Student: The target is acyl-CoA thioesterase from Micrococcales: MPSYTHRVRVPEIDNQGYVFNSRYLEIADAALTEFLRAGRLTLDALRISGFDPSVVETTVRYRLPAKLDDLLRVETQCVRVGVSSFEMSFEISRDEKPVATIRTVYVNVDPSTDRSRPMPEVVTDYLRGANEAHTAGTSHIPTATVLH

The starting minibinder is: MSEERYIVSIYDAEENSALQTGIPVPKEEAIEIAKKHGVKLNENRELLLLSFDKNKKLRVIVLKPSSEKIKEEAKEFLKKIFPDYDVIFEDEN

Computed backbone of the complex, before any changes:
Amino acid sequence: MPSYTHRVRVPEIDNQGYVFNSRYLEIADAALTEFLRAGRLTLDALRISGFDPSVVETTVRYRLPAKLDDLLRVETQCVRVGVSSFEMSFEISRDEKPVATIRTVYVNVDPSTDRSRPMPEVVTDYLRGANEAHTAGTSHIPTATVLH
Amino acid sequence: MSEERYIVSIYDAEENSALQTGIPVPKEEAIEIAKKHGVKLNENRELLLLSFDKNKKLRVIVLKPSSEKIKEEAKEFLKKIFPDYDVIFEDEN
């Protein structure tokens, strides 16, 4: 499972309505980028292929404070994969203590129409494979796929 | 002139955690969003609206009070999580 280290910065309060959410959006954006990079998928290259995710919803569950210059470990999981949407979970810890959990729903958007569109198969394959590996653990015997 | 904006939060006393969802919106819109979340609350949870401002004040409105004990625990939790903010509860009856 990919992880990434984030250093907490003092937020600039230029837009008081969004200071809190922008910090967590930045963490989630960086973590998603690293998660895709671990699968050899870069957002720049994927945008050309029709993958342009937009945040629809972000939920943060707080447990412990984060302070300036804290080093946070962010463990990233794909928890749901749809046709045009997916949900990621970002588990944030400091010194192996839970700090927060971010859940973000993304929709793949066609920037020319601002409407949702199906994700490229290479992306859904990666997200589904990552989700299955997280839940399954191992496979001891190759199994022929059986359609139900 | 600018209208204060609020975000919906749920304090959970059993987990000693707070869930925050959505983006800051005007108070009446936040109340409507909170109504959608309130149907699943139990007595160990406080449904809150949070407003953060430039003067490092965190204004808190309690929409569905459970008990004064849990309300005080929520206050202490918010002070812990947001140590740079002066936490102010506005609707204390």

Tutor: All structures and binding outcomes here are predictions, without experimental support.

Student: Does E15V+I23V+D53S gain or lose predicted affinity? Binder E15 forms salt bridges with target R61 and R63, I23 grazes target N21, and D53 has no stable contact.

Tutor: It is predicted to lose affinity against the start, which remains the incumbent. No reliable pose emerges. Losing the salt bridges is a plausible cause, though E15V is not isolated.

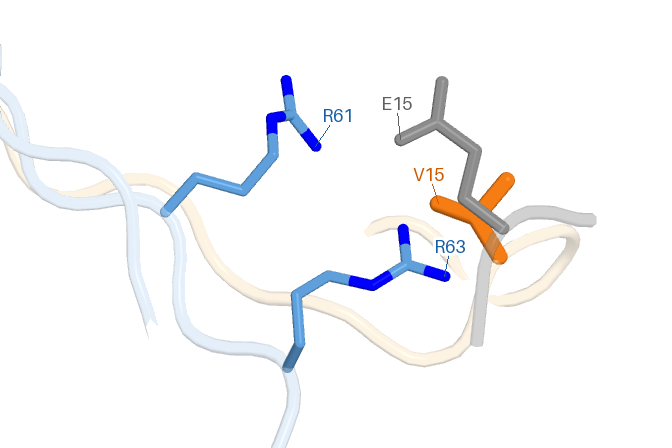
Binder E15V beside target R61 and R63, with the old side chain gray, the new orange and target residues blue. In every panel, a dashed line is a polar contact in that particular model; some don't hold up in repeat predictions, and the text doesn't count them.

Student: How does F77M rate? Binder F77, in the second helix, rests against target Y62 and R63.

Tutor: Harmful, by prediction. The binder cannot be placed confidently, suggesting that flexible methionine substitutes poorly for the flat ring.

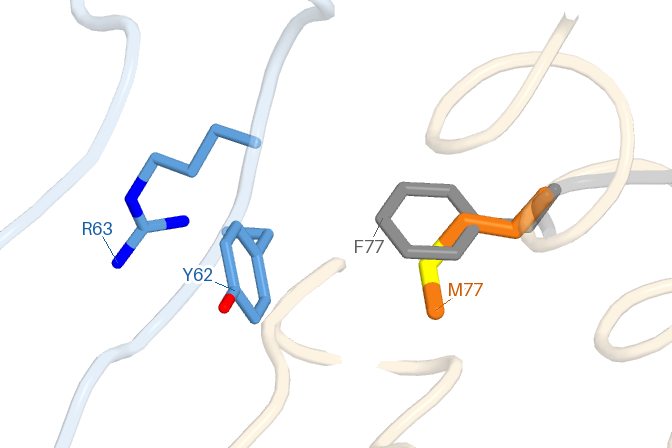
Binder F77M, overlaid on the earlier pose, beside target Y62 and R63.

Student: Is modelled binding better or worse with A18L? Binder A18, on the second strand, pairs its backbone with target Y62.

Tutor: Far better in the model, making this the incumbent. L18 keeps the backbone hydrogen bond and adds packing against Y62, which binder F77 stops touching. The larger side chain probably buries more of that ring.

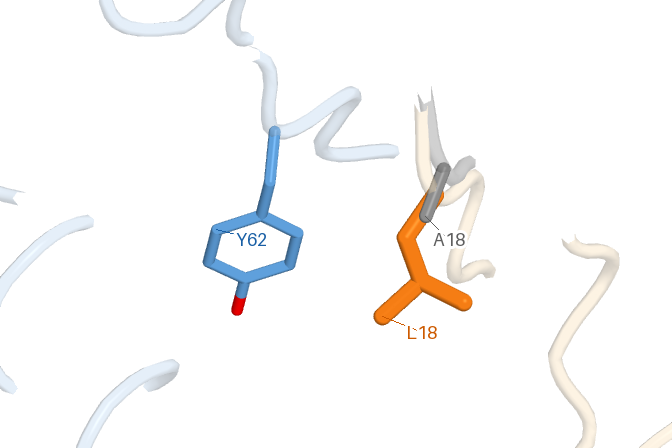
Binder A18L beside target Y62.

Student: Is Q20E+I23L+D84K predicted to bind more tightly or more loosely? Binder Q20 hydrogen-bonds to target Y62, packs against it and pairs backbones with target V60. In the binder's loops, I23 grazes target Y18 and D84 has no partner.

Tutor: More loosely, as modelled. E20 adds a hydrogen bond to target N21, L23 loses touch and K84 brushes target I13. Binder L19 and T21 both release target T59, which may explain the decline.

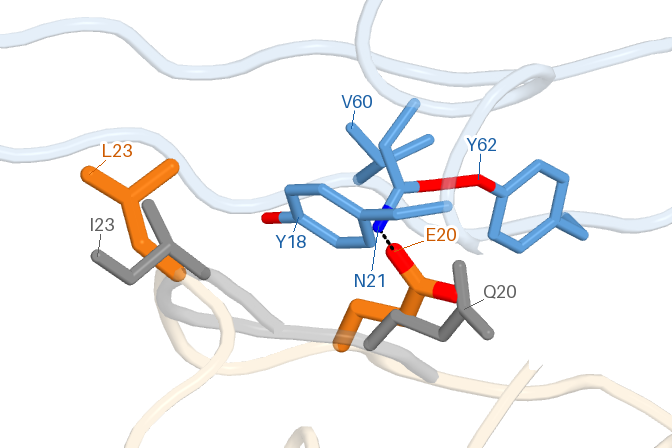
Binder Q20E+I23L with target Y18, N21, V60 and Y62.

Student: Does Q20E alone, starting from those same contacts, gain or lose computed affinity?

Tutor: It loses predicted affinity. E20 keeps the contacts and adds a hydrogen bond to target Y18, so contacts do not explain the loss.

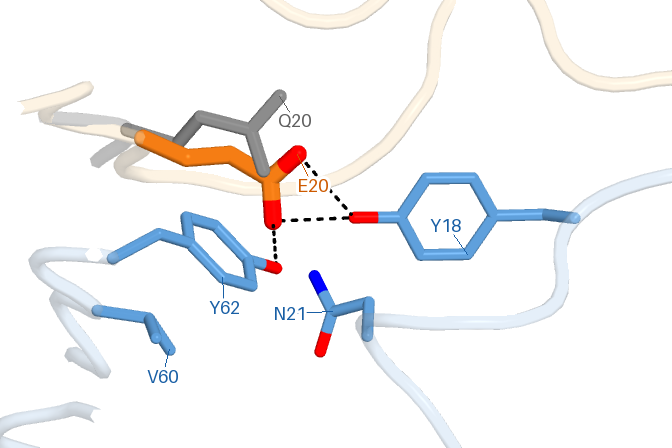
Binder Q20E with target Y18, N21, V60 and Y62.

Student: Rate Q20E+T21I+I31L. Next to Q20, binder T21 hydrogen-bonds and packs with target T59, while I31, in the first helix, has no partner.

Tutor: Beneficial, by prediction, and it becomes the incumbent. E20 retains glutamine's contacts, I21 only skims target T58 and T59, and L31 stays unengaged. Isoleucine's preference for strands might help, but neither T21I nor I31L is isolated.

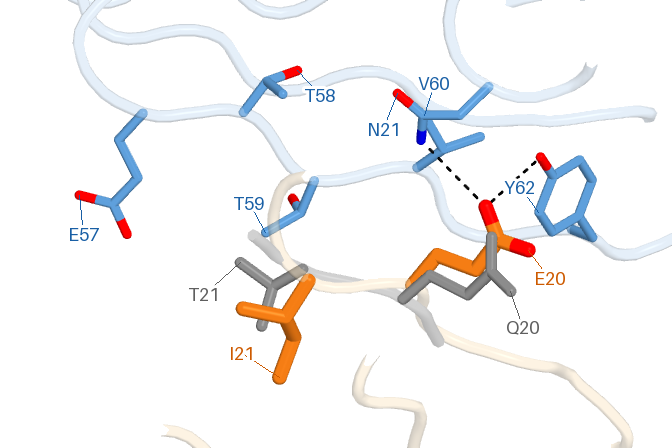
Binder Q20E+T21I with target N21, E57, T58, T59, V60 and Y62.

Student: Is D86E better or worse? Binder D86, on the fifth strand, makes no lasting target contact.

Tutor: Neither; computed binding looks about equal, and the incumbent stays. E86 keeps the charge and likewise finds no partner.

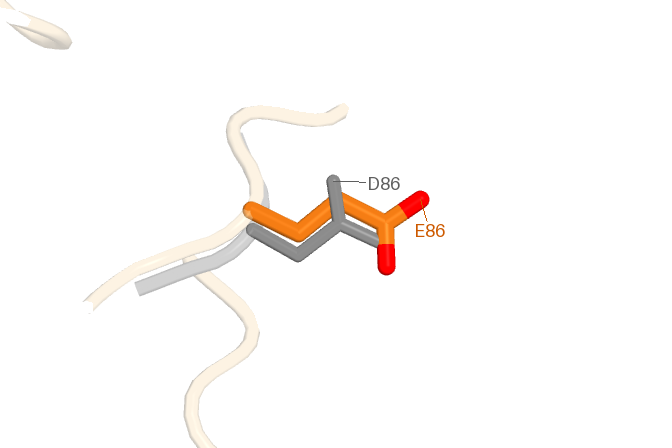
Binder D86E, with no target residue nearby.

Student: Is predicted binding tighter or looser with L18K+K56S+F77M? Binder L18 pairs with target Y62, K56 currently has no partner, and F77 leans on target R63.

Tutor: Far looser in the prediction, with no dependable pose. F77M already hurts alone, and charge at position 18 may compound that.

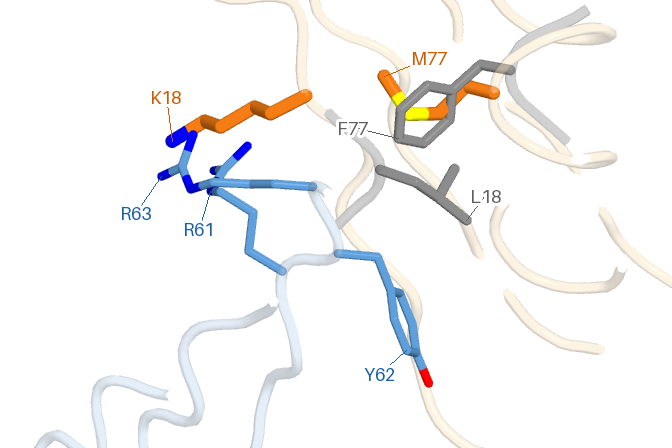
Binder L18K+F77M, overlaid on the earlier pose, with target R61, Y62 and R63.

Student: What happens to modelled affinity with L19E+F52D+F77Y? Binder L19 lies against target T59 and R61, F52 brushes target G17 and Y18, and F77 meets target R63.

Tutor: Predicted affinity falls sharply, and placement becomes uncertain. Swapping hydrophobic side chains for acids probably makes burial costly, though tyrosine's hydroxyl could also contribute.

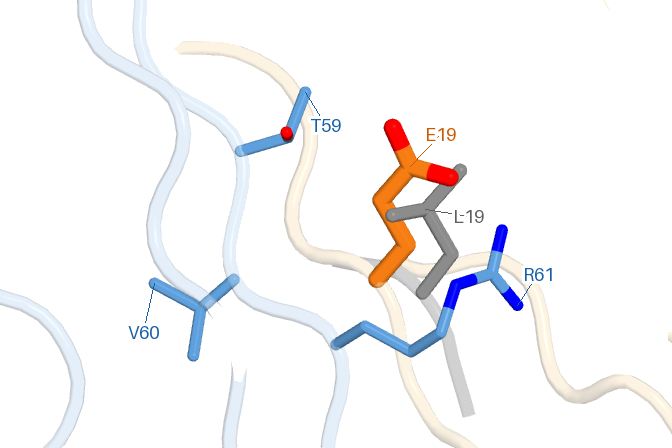
Binder L19E, overlaid on the earlier pose, with target T59, V60 and R61.

Student: How does K56G+K80Y+P83G rate? Binder K80, in the second helix, touches target P65; K56 and P83 have no stable contacts.

Tutor: Beneficial in the model, giving a new incumbent. Y80 covers target L64 as well as P65, while neither glycine engages. An aromatic ring plausibly suits this nonpolar loop, although the glycines may share the credit.

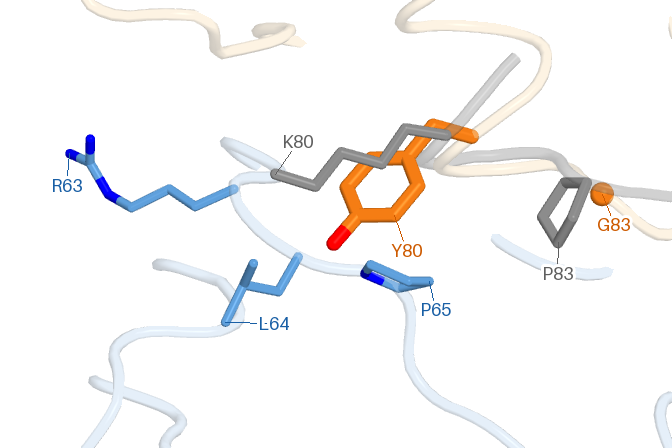
Binder K80Y+P83G with target R63, L64 and P65.

Student: Is R5S+D53S+F82V better or worse? Binder R5 grazes target Q16, D53 grazes target G17, and loop residue F82 nestles against target F20 and Y62.

Tutor: Far worse, as computed. Neither serine engages, V82 merely brushes target Y18, and the pose shifts. Binder L18, L19 and P24 lose their packing against target Y62, T59 and Y18, respectively. Valine is probably too small for that aromatic patch, though it is not tested alone.

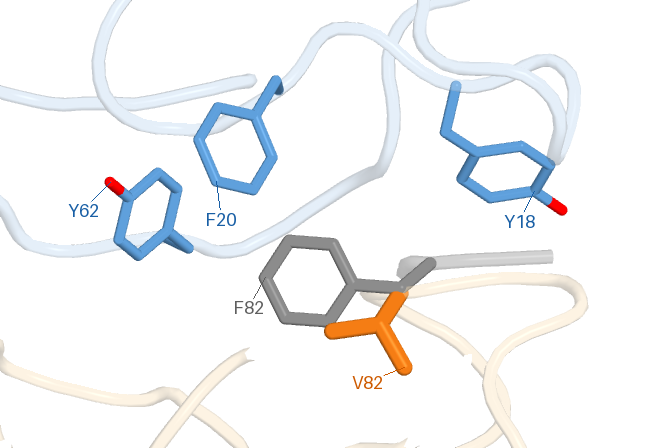
Binder F82V with target Y18, F20 and Y62.

Student: Is S17W+E20A+D84F expected to tighten or loosen binding? Binder S17 hydrogen-bonds to target R61, E20's side chain bonds to target Y18 and Y62, and D84 has no partner.

Tutor: Neither; it is expected to bind about as well, so the incumbent stands. W17 lies against target R61 and R63, A20 keeps only the backbone bond to target V60, and F84 stays unengaged. Binder E15 loses its bridge to R61. New packing may offset the lost polar contacts.

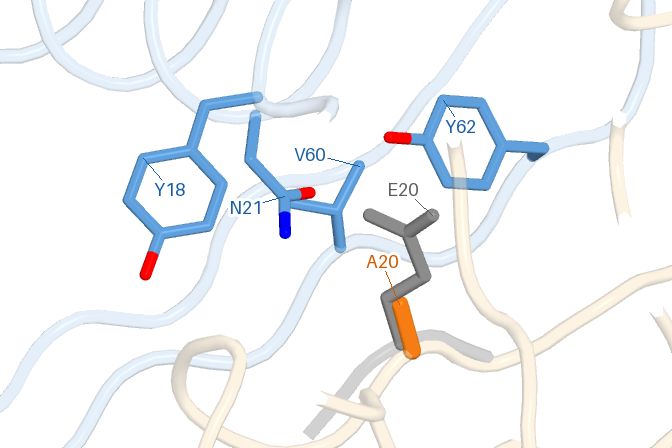
Binder E20A with target Y18, N21, V60 and Y62.

Student: Does I70V gain or lose computed affinity? Binder I70 sits in the second helix without a stable target contact.

Tutor: Neither; predicted affinity is about conserved, and I70 stays. Valine also lies off the interface.

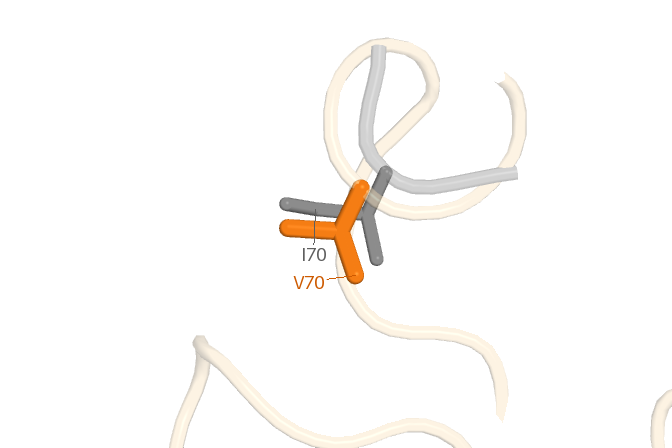
Binder I70V, with no target residue nearby.

Student: Rate D86E on this incumbent, where binder D86 still has no partner.

Tutor: Most likely neutral, by prediction, and it is not kept. E86 again makes no lasting contact.

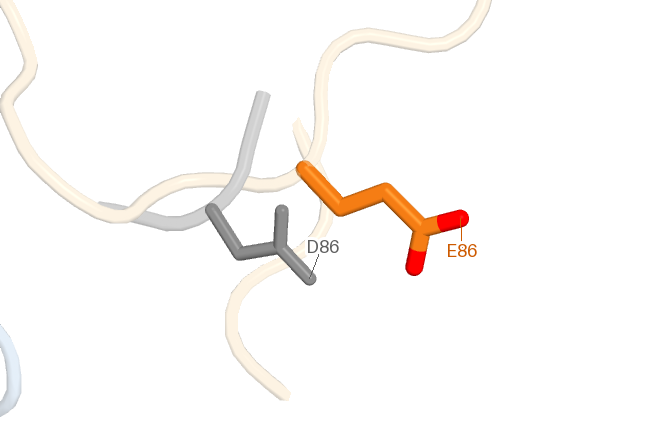
Binder D86E, with no target residue close enough to show.

Student: Is K69E better or worse? Binder K69, in the second helix, does not engage the target.

Tutor: Neither; modelled binding is about equal, leaving the incumbent in place. E69 is also unengaged, which probably explains why reversing the charge matters little.

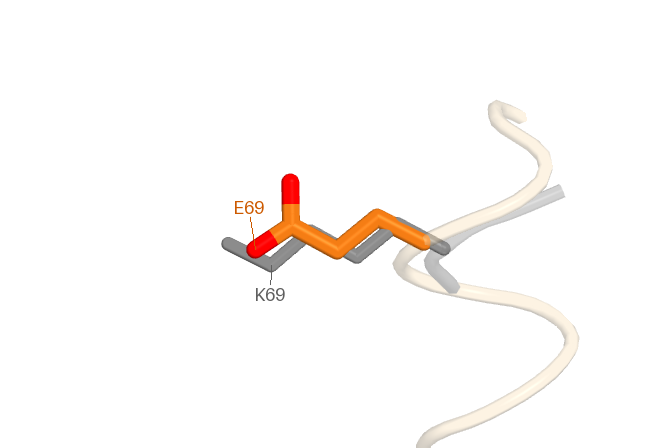
Binder K69E, with no target residue nearby.

Student: Is modelled binding tighter or looser with I7H+L18D+F77M? Binder I7, on the first strand, packs against target Y18, L18 against target Y62, and F77 against target R63.

Tutor: Much looser, as predicted, with no trustworthy pose. Polar replacements beside the two tyrosines probably add to the cost of F77M.

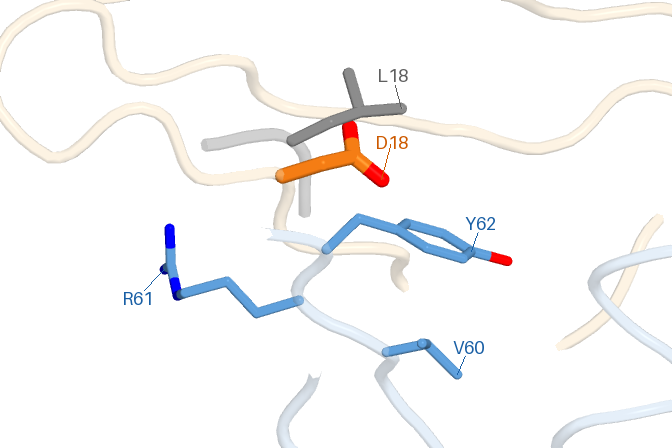
Binder L18D, overlaid on the earlier pose, with target V60, R61 and Y62.

Student: Is R5W+E20I+F77L expected to gain or lose affinity? Binder R5 skims target Q16, E20 bonds to target Y18, V60 and Y62, and F77 meets target R63.

Tutor: Predicted affinity drops steeply, and the pose is unresolved. Losing the F77 ring is a likely cause. Position 20 accepts alanine in another combination, but bulkier isoleucine, or W5, could also interfere.

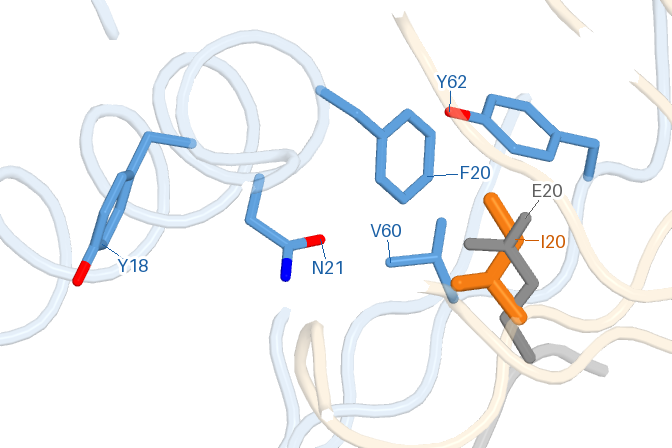
Binder E20I with target Y18, F20, N21, V60 and Y62.

Student: Which design is best overall?

Tutor: The incumbent, carrying A18L+Q20E+T21I+I31L+K56G+K80Y+P83G, has a confidently modelled interface and far better predicted binding than the start: MSEERYIVSIYDAEENSLLEIGIPVPKEEALEIAKKHGVKLNENRELLLLSFDKNGKLRVIVLKPSSEKIKEEAKEFLKYIFGDYDVIFEDEN

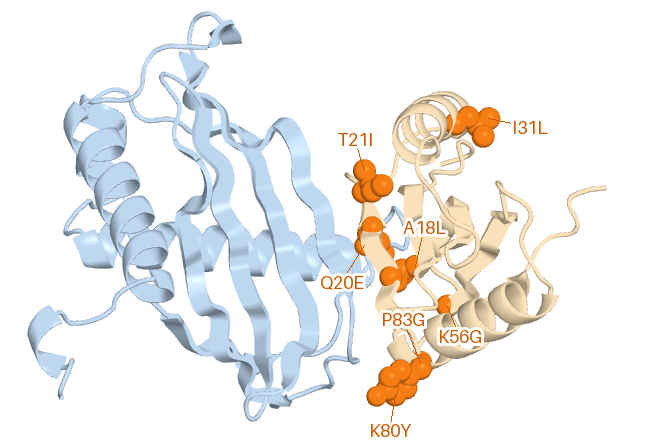
The final complex, with the target pale blue, the binder pale orange and mutated side chains as orange spheres.

Student: What does this target want from a binder?

Tutor: The predictions favor backbone pairing from binder positions 18, 20 and 22 to target Y62, V60 and T58, surrounded by hydrophobic packing. Leucine at 18, against target Y62, is the clearest single gain. Binder L19 covers target T59 and R61, F77 meets target R63, Y80 and I81 cover target L64 and P65, and F82 sits against target F20 and Y62.

An acid at binder position 15 appears to suit the target's arginines. Glutamate at 20 depends on context, so extra hydrogen bonds do not guarantee improvement, and single mutations off the interface change little. The predictions argue against replacing binder F77 and, on evidence from combined mutations only, against shrinking F82 or putting charge at 18, 19 or 52.